# Mutating a minibinder against DivK

The target is the polar-differentiation response regulator DivK from Candidatus Lokiarchaeota archaeon.

Target sequence: MEKKVVVIEDDPKNMKLFKAIIQSIQDVKIYGETRGDRGLILIKKVKPDLIILDIRLPKLDGIEICKQLRRLEDFRETPILAVTAFAMKGDKERILKAGFDEYISKPIKVSEFKKKVRYHLKV

Starting binder sequence: QSEEEREDREFLRRLAEVYLEDAGEEVDDEELEEVVEEAMQHYDDDDEDADEDMRRLFRRELRRLRQ

This is the structural model for those sequences.
Amino acid sequence: MEKKVVVIEDDPKNMKLFKAIIQSIQDVKIYGETRGDRGLILIKKVKPDLIILDIRLPKLDGIEICKQLRRLEDFRETPILAVTAFAMKGDKERILKAGFDEYISKPIKVSEFKKKVRYHLKV
Amino acid sequence: QSEEEREDREFLRRLAEVYLEDAGEEVDDEELEEVVEEAMQHYDDDDEDADEDMRRLFRRELRRLRQ
């Protein structure tokens, strides 16, 4: 039984690192996009078990993507993890209020990131 | 330039952590730094095929250090 993860990230090194971490987890398939608008389309098509969104994305930012997904029945309970370069006090509250399940600051810590992914995939 | 090298080093450090943990290795910080230092030499010469071999590179360098 294969789990599906969609990652929306415009930085190629971060994307490669996220893919390396997630691919180290057995029976998980990863899909990636670099732009928010294409990312939203990909999410709706794949209907993943976990979504990882950079907050600052070209075209459509991660907060708006999350809000749109939470209005859709198919994604009301899908885990969505926020990833951001800046973690100010108010940002965490805004992120969680938008409907994200968790918040991860950059630069990521590999063990923390992997634990959160495994937890939300229930693996 | 110097900023790019710092970013590359940090990226390789995190990548080595992933691949070596996946291989069942428990690596201390000093070993990790030595593996990353060696990988930086190959990464600076890289083209489109370098990243696929990084898993093997990290493991090979770790074994070399432990001999």
């Amino acid at each position: 039984m294969e789990k599906k993860v969609v990652v929306i990230e415009d930085d190629p090194k971060n994307m490669k690192l996220f893919k390396a971490i997630i691919q180290s987890i057995q029976d998980v398939k990863i899909y990636g996009e670099t732009r928010g608008d294409r990312g939203l389309i990909l999410i709706k098509k794949v209907k993943p078990d976990l979504i990882i969104l950079d907050i600052r994305l070209p075209k459509l930012d991660g907060i708006e993507i999350c809000k749109q997904l939470r209005r859709l029945e198919d994604f009301r309970e899908t885990p969505i993890l926020a990833v951001t370069a800046f973690a100010m006090k108010g940002d965490k509250e805004r992120i969680l209020k938008a409907g994200f399940d968790e918040y991860i600051s950059k630069p990521i810590k590999v063990s923390e990131f992997k634990k959160k992914v495994r937890y939300h995939l229930k693996v | 330039q110097s900023e790019e090298e710092r970013e590359d080093r940090e990226f390789l450090r995190r990548l080595a952590e992933v691949y070596l943990e996946d291989a069942g290795e428990e690596v201390d910080d000093e070993e990790l730094e030595e593996v990353v230092e060696e990988a930086m030499q190959h990464y600076d010469d890289d083209d489109e095929d370098a990243d696929e071999d990084m898993r093997r590179l990290f493991r090979r360098e770790l074994r070399r250090l432990r001999q």

All structures and binding effects here are computed rather than measured, and may be mistaken.

## Trial 1: Glu4 to Lys, Asp8 to Gln

With Lys4 and Gln8 in the binder's first helix, predicted binding is essentially unchanged. Position 4 gives up a marginal contact with target Lys13, and Gln8 only grazes that lysine where Asp8 forms a salt bridge. The bridge seems dispensable here, but neither mutation is kept.

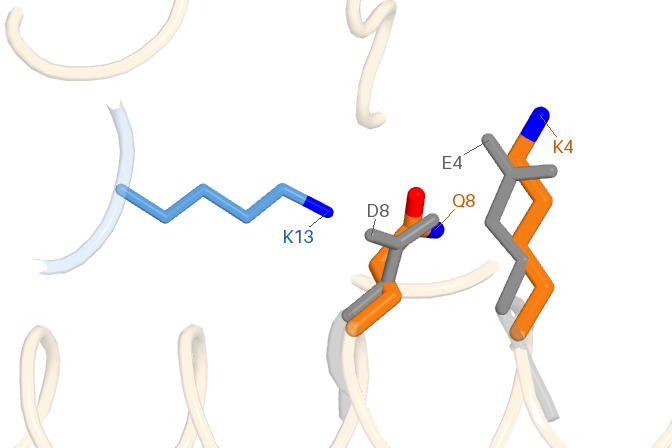
Glu4 to Lys and Asp8 to Gln near target Lys13, with old side chains gray, new ones orange and target residues blue. These views use one predicted model apiece and draw its polar contacts as dashes; a bond that most other predictions lack is treated as absent in the text.

## Trial 2: Glu7 to Leu, Phe11 to Tyr

Leu7 and Tyr11 make predicted binding much weaker. In the starting helix, Glu7 brushes target Lys13, while Phe11 lies against target Lys13 and Lys16, whose long hydrocarbon stems suit an aromatic ring. The variant cannot be placed reliably, and the pair alone cannot tell us which mutation is responsible.

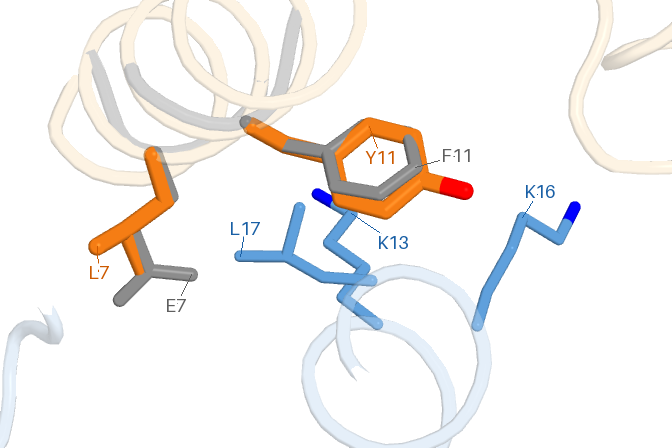
Glu7 to Leu and Phe11 to Tyr, overlaid on the earlier pose beside target Lys13, Lys16 and Leu17.

## Trial 3: Glu7 to Trp, Tyr19 to Val, Asp22 to Leu

Predicted binding falls sharply with these three first-helix mutations. Beforehand, Glu7 skims target Lys13, Tyr19 covers target Ala20 and Asp22 meets target Ser24. Valine may be too short to cover the alanine, but there is no dependable model to check.

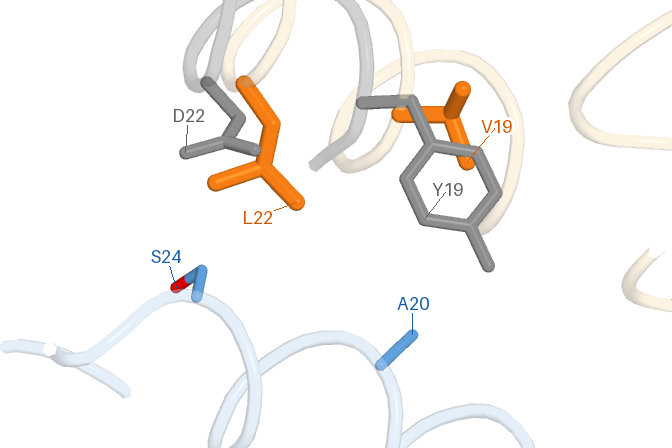
Tyr19 to Val and Asp22 to Leu, with target Ala20 and Ser24.

## Trial 4: Asp8 to Asn

Replacing Asp8 with Asn leaves predicted binding about the same. The salt bridge to target Lys13 becomes a hydrogen bond, suggesting that a neutral polar partner serves about as well as a charged one. Asp8 stays.

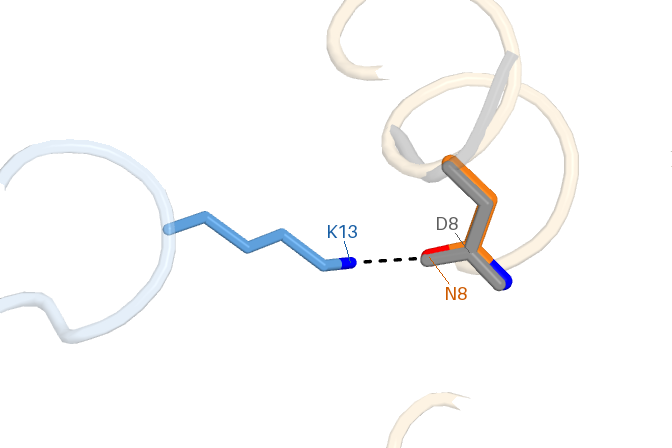
Asp8 to Asn beside target Lys13.

## Trial 5: Val18 to Leu, Tyr43 to Leu, Asp51 to Tyr

This combination greatly reduces predicted binding. Val18 normally sits against a hydrophobic patch formed by target Ala20, Ile21 and Val110. Tyr43, in a binder loop, grazes target Lys13, and Asp51, in the third helix, forms a salt bridge with target Lys16. Leucine might crowd the patch, though the variant's position is too uncertain to say.

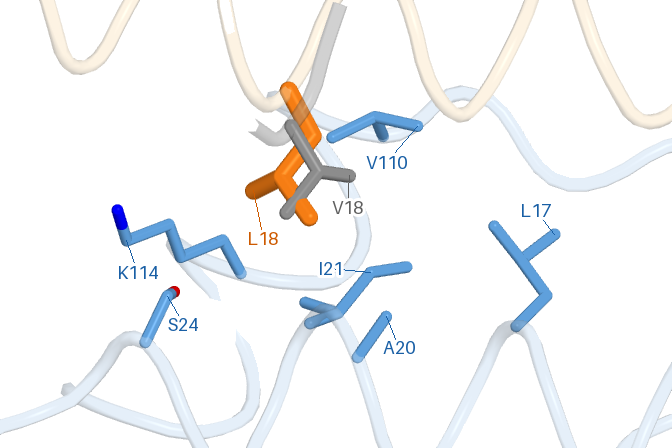
Val18 to Leu among target residues including Ala20, Ile21 and Val110.

## Trial 6: Asp22 to Tyr

Predicted binding is weaker with Tyr22. The original aspartate rests against target Ser24, whereas the mutant has no convincing bound arrangement. A large ring may fit poorly beside this small polar residue.

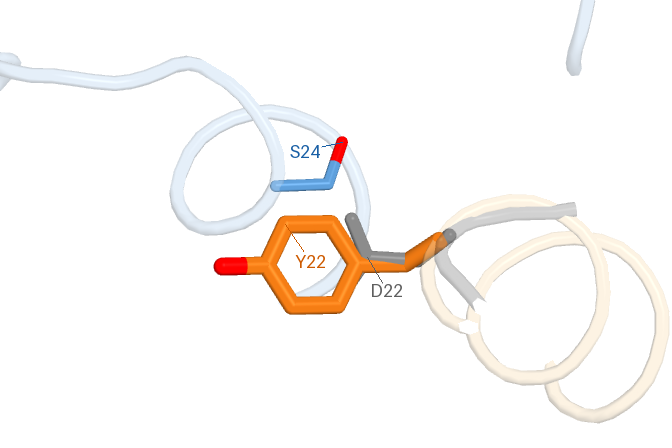
Asp22 to Tyr next to target Ser24.

## Trial 7: Phe11 to Tyr

On its own, Tyr11 makes predicted binding much weaker, enough to account for trial 2. Adding just a hydroxyl to the ring that lies against target Lys13 and Lys16 leaves the binder without a reliable placement. The site probably lacks room or a polar partner for that group.

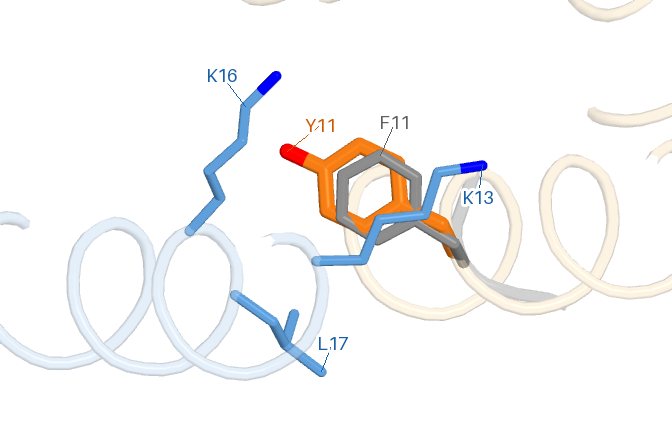
Phe11 to Tyr with target Lys13, Lys16 and Leu17.

## Trial 8: Leu15 to Trp, Asp22 to Pro

Together, Trp15 and Pro22 reduce predicted binding. Leu15 only skims target Leu17 and Ala20, and Asp22 touches target Ser24. Tryptophan could be too bulky, or proline could distort the first helix; the model is too uncertain to distinguish these.

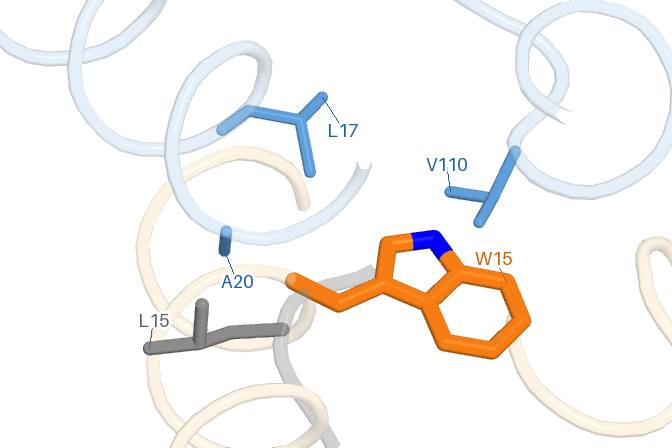
Leu15 to Trp near target Leu17, Ala20 and Val110.

## Trial 9: Arg14 to Val, Tyr43 to Asp

Predicted binding is far weaker with Val14 and Asp43. Tyr43 has little contact to lose, but Arg14 stretches across target Leu17 and Val110 and hydrogen-bonds to the backbone of target Ile108. A valine side chain cannot make that bond, a plausible cause, although no trustworthy complex emerges.

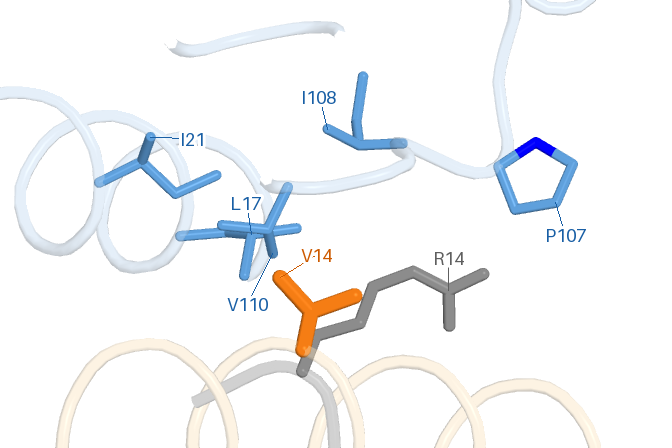
Arg14 to Val with target residues including Leu17, Ile108 and Val110.

## Trial 10: Glu4 to Gln, Phe11 to Lys

Introducing Gln4 and Lys11 greatly weakens predicted binding, and the new contacts cannot be assigned. Glu4 hardly reaches target Lys13, so suspicion falls on trading the Phe11 ring for a positive charge beside target Lys13 and Lys16. The starting sequence remains the best design so far.

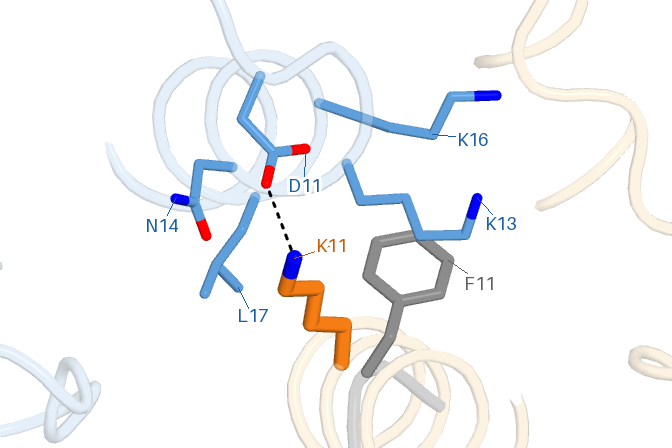
Phe11 to Lys among target residues including Lys13, Lys16 and Leu17.

## Trial 11: Arg14 to Gln, Tyr19 to Phe, Asp45 to Glu

Predicted binding is improved, and all three mutations are carried forward. Gln14 preserves arginine's contacts with target Leu17 and Val110 and its hydrogen bond to the Ile108 backbone. Phe19 still covers target Ala20. In the binder's loop, the longer Glu45 forms a salt bridge with target Lys13, where Asp45 has no lasting contact. That bridge may help, as may removing a positive charge from an interface rich in target lysines, but no contribution is isolated.

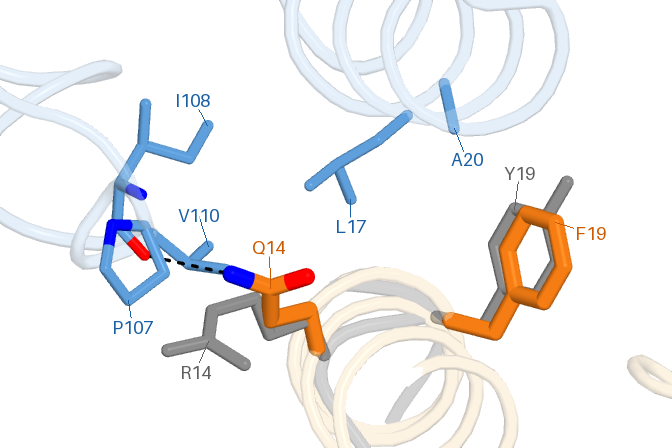
Arg14 to Gln and Tyr19 to Phe, with target Leu17, Ala20, Pro107, Ile108 and Val110.

## Trial 12: Val18 to Ala, Glu21 to His, Glu45 to Gln

Against the new best design so far, this trio sharply reduces predicted binding. Alanine offers less surface to target Ala20, Ile21 and Val110, and Gln45 cannot form the salt bridge to target Lys13. Glu21 only brushes target Lys114 to begin with. Either of the first two losses could matter, but the variant's placement is unresolved.

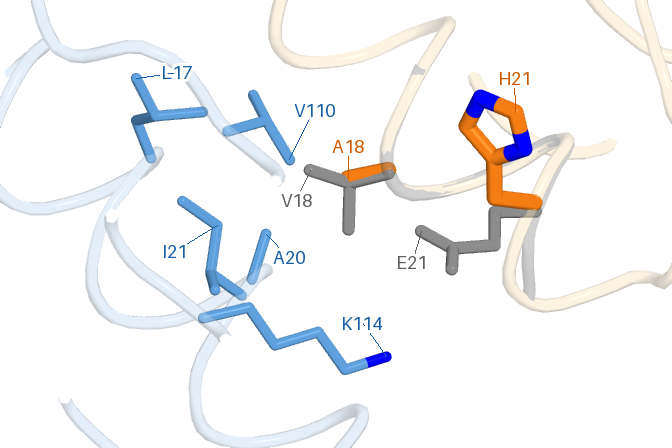
Val18 to Ala and Glu21 to His, overlaid on the earlier pose near target Ala20, Ile21, Val110 and Lys114.

## Trial 13: Asp51 to Val

Val51 gives stronger predicted binding and is kept. By this stage Asp51 leans against target Lys16 without its original salt bridge, and valine retains that contact. A nonpolar side chain probably suits the lysine's stem better than an unpaired carboxylate does.

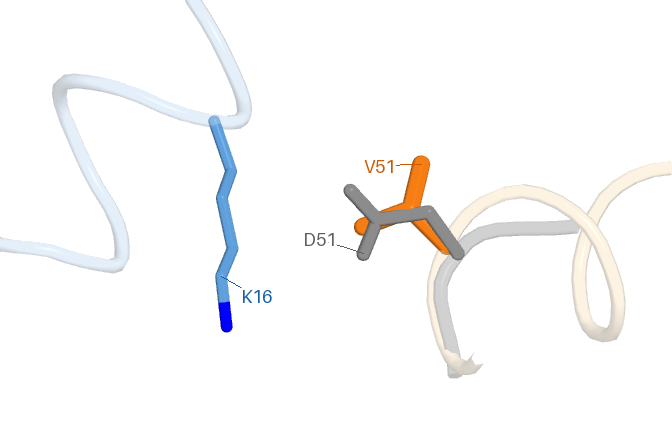
Asp51 to Val beside target Lys16.

## Trial 14: Gln14 to Arg, Val18 to Leu

Restoring Arg14 alongside Leu18 makes predicted binding much weaker. Both positions keep their target partners, so local contacts do not explain the drop. Elsewhere, Val51 loses target Lys16, while Asp22 gains a salt bridge to target Lys114 and Glu45 a backbone hydrogen bond to target Lys16. The larger side chains may shift the binder unfavorably.

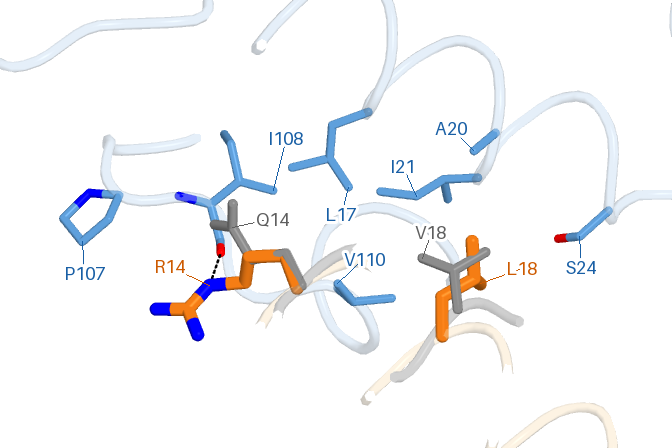
Gln14 to Arg and Val18 to Leu, with target residues including Leu17, Ala20, Ile21, Ile108 and Val110.

## Trial 15: Glu7 to Ser, Glu10 to Leu

Predicted binding is stronger with Ser7 and Leu10, and both join the best design so far. Ser7 hydrogen-bonds to target Lys13, which Glu7 merely grazes. Leu10 settles against the nonpolar ring of target Pro107, where Glu10 has no stable contact. Either new interaction, or both, could explain the gain.

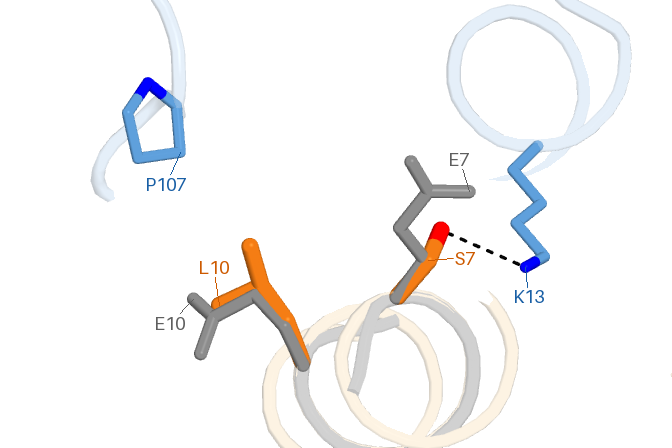
Glu7 to Ser and Glu10 to Leu, with target Lys13 and Pro107.

## Trial 16: Asp8 to Ser, Phe11 to Tyr, Tyr43 to Arg

These mutations leave predicted binding greatly reduced. Phe11 now spans target Lys13, Lys16 and Leu17, but Tyr11 retains only Lys13. Ser8 loses the salt bridge to that lysine, Ser7 loses its hydrogen bond, and position 43 gives up a faint contact with target Lys16. Given trial 7, Tyr11 is the likeliest cause.

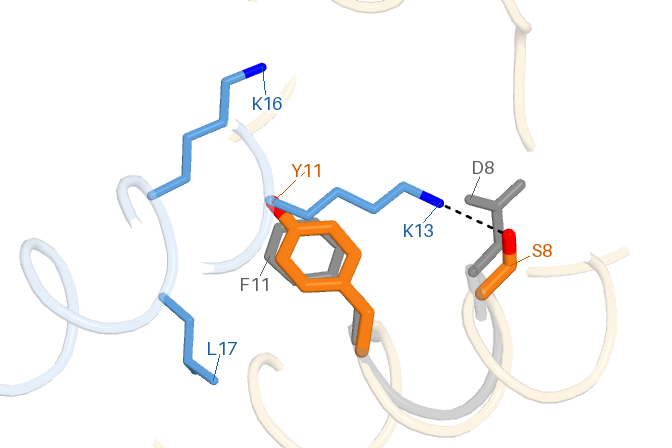
Asp8 to Ser and Phe11 to Tyr beside target Lys13, Lys16 and Leu17.

## What DivK wants from a binder

The best design overall comes from trial 15, with predicted binding far stronger than at the start and a confidently modelled interface. It carries Ser7, Leu10, Gln14, Phe19, Glu45 and Val51.

Final binder sequence: QSEEERSDRLFLRQLAEVFLEDAGEEVDDEELEEVVEEAMQHYDEDDEDAVEDMRRLFRRELRRLRQ

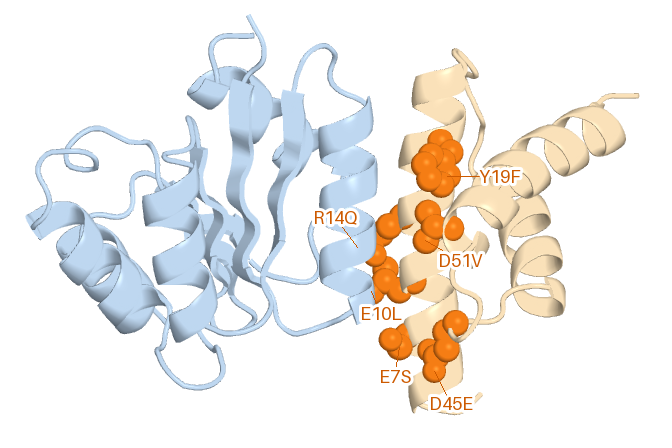
The final complex, with the target pale blue, the binder pale orange and mutated side chains as orange spheres.

The predictions favor an interface carried mainly by the binder's first helix. At its center, Phe11 lays a nonpolar ring against target Lys13, Lys16 and Leu17, and compact Val18 fits target Ala20, Ile21 and Val110. Position 14 appears to need a hydrogen-bonding side chain, such as Gln, long enough to cross target Leu17 and Val110 and reach the Ile108 backbone.

Around this center, the favored design sets hydrophobic Leu10, Phe19 and Val51 against target Pro107, Ala20 and Lys16 respectively, with binder Glu17 resting on target Val110. Small polar residues at binder positions 7 and 8 suit target Lys13. Salt bridges seem secondary: position 8 tolerates neutral amides, and the Glu45 bridge is absent from the final interface.

The predictions argue against Tyr at binder positions 11 and 22. With less certainty, because these mutations come in combinations, they also disfavor Lys11, Val14, and either shrinking or enlarging Val18.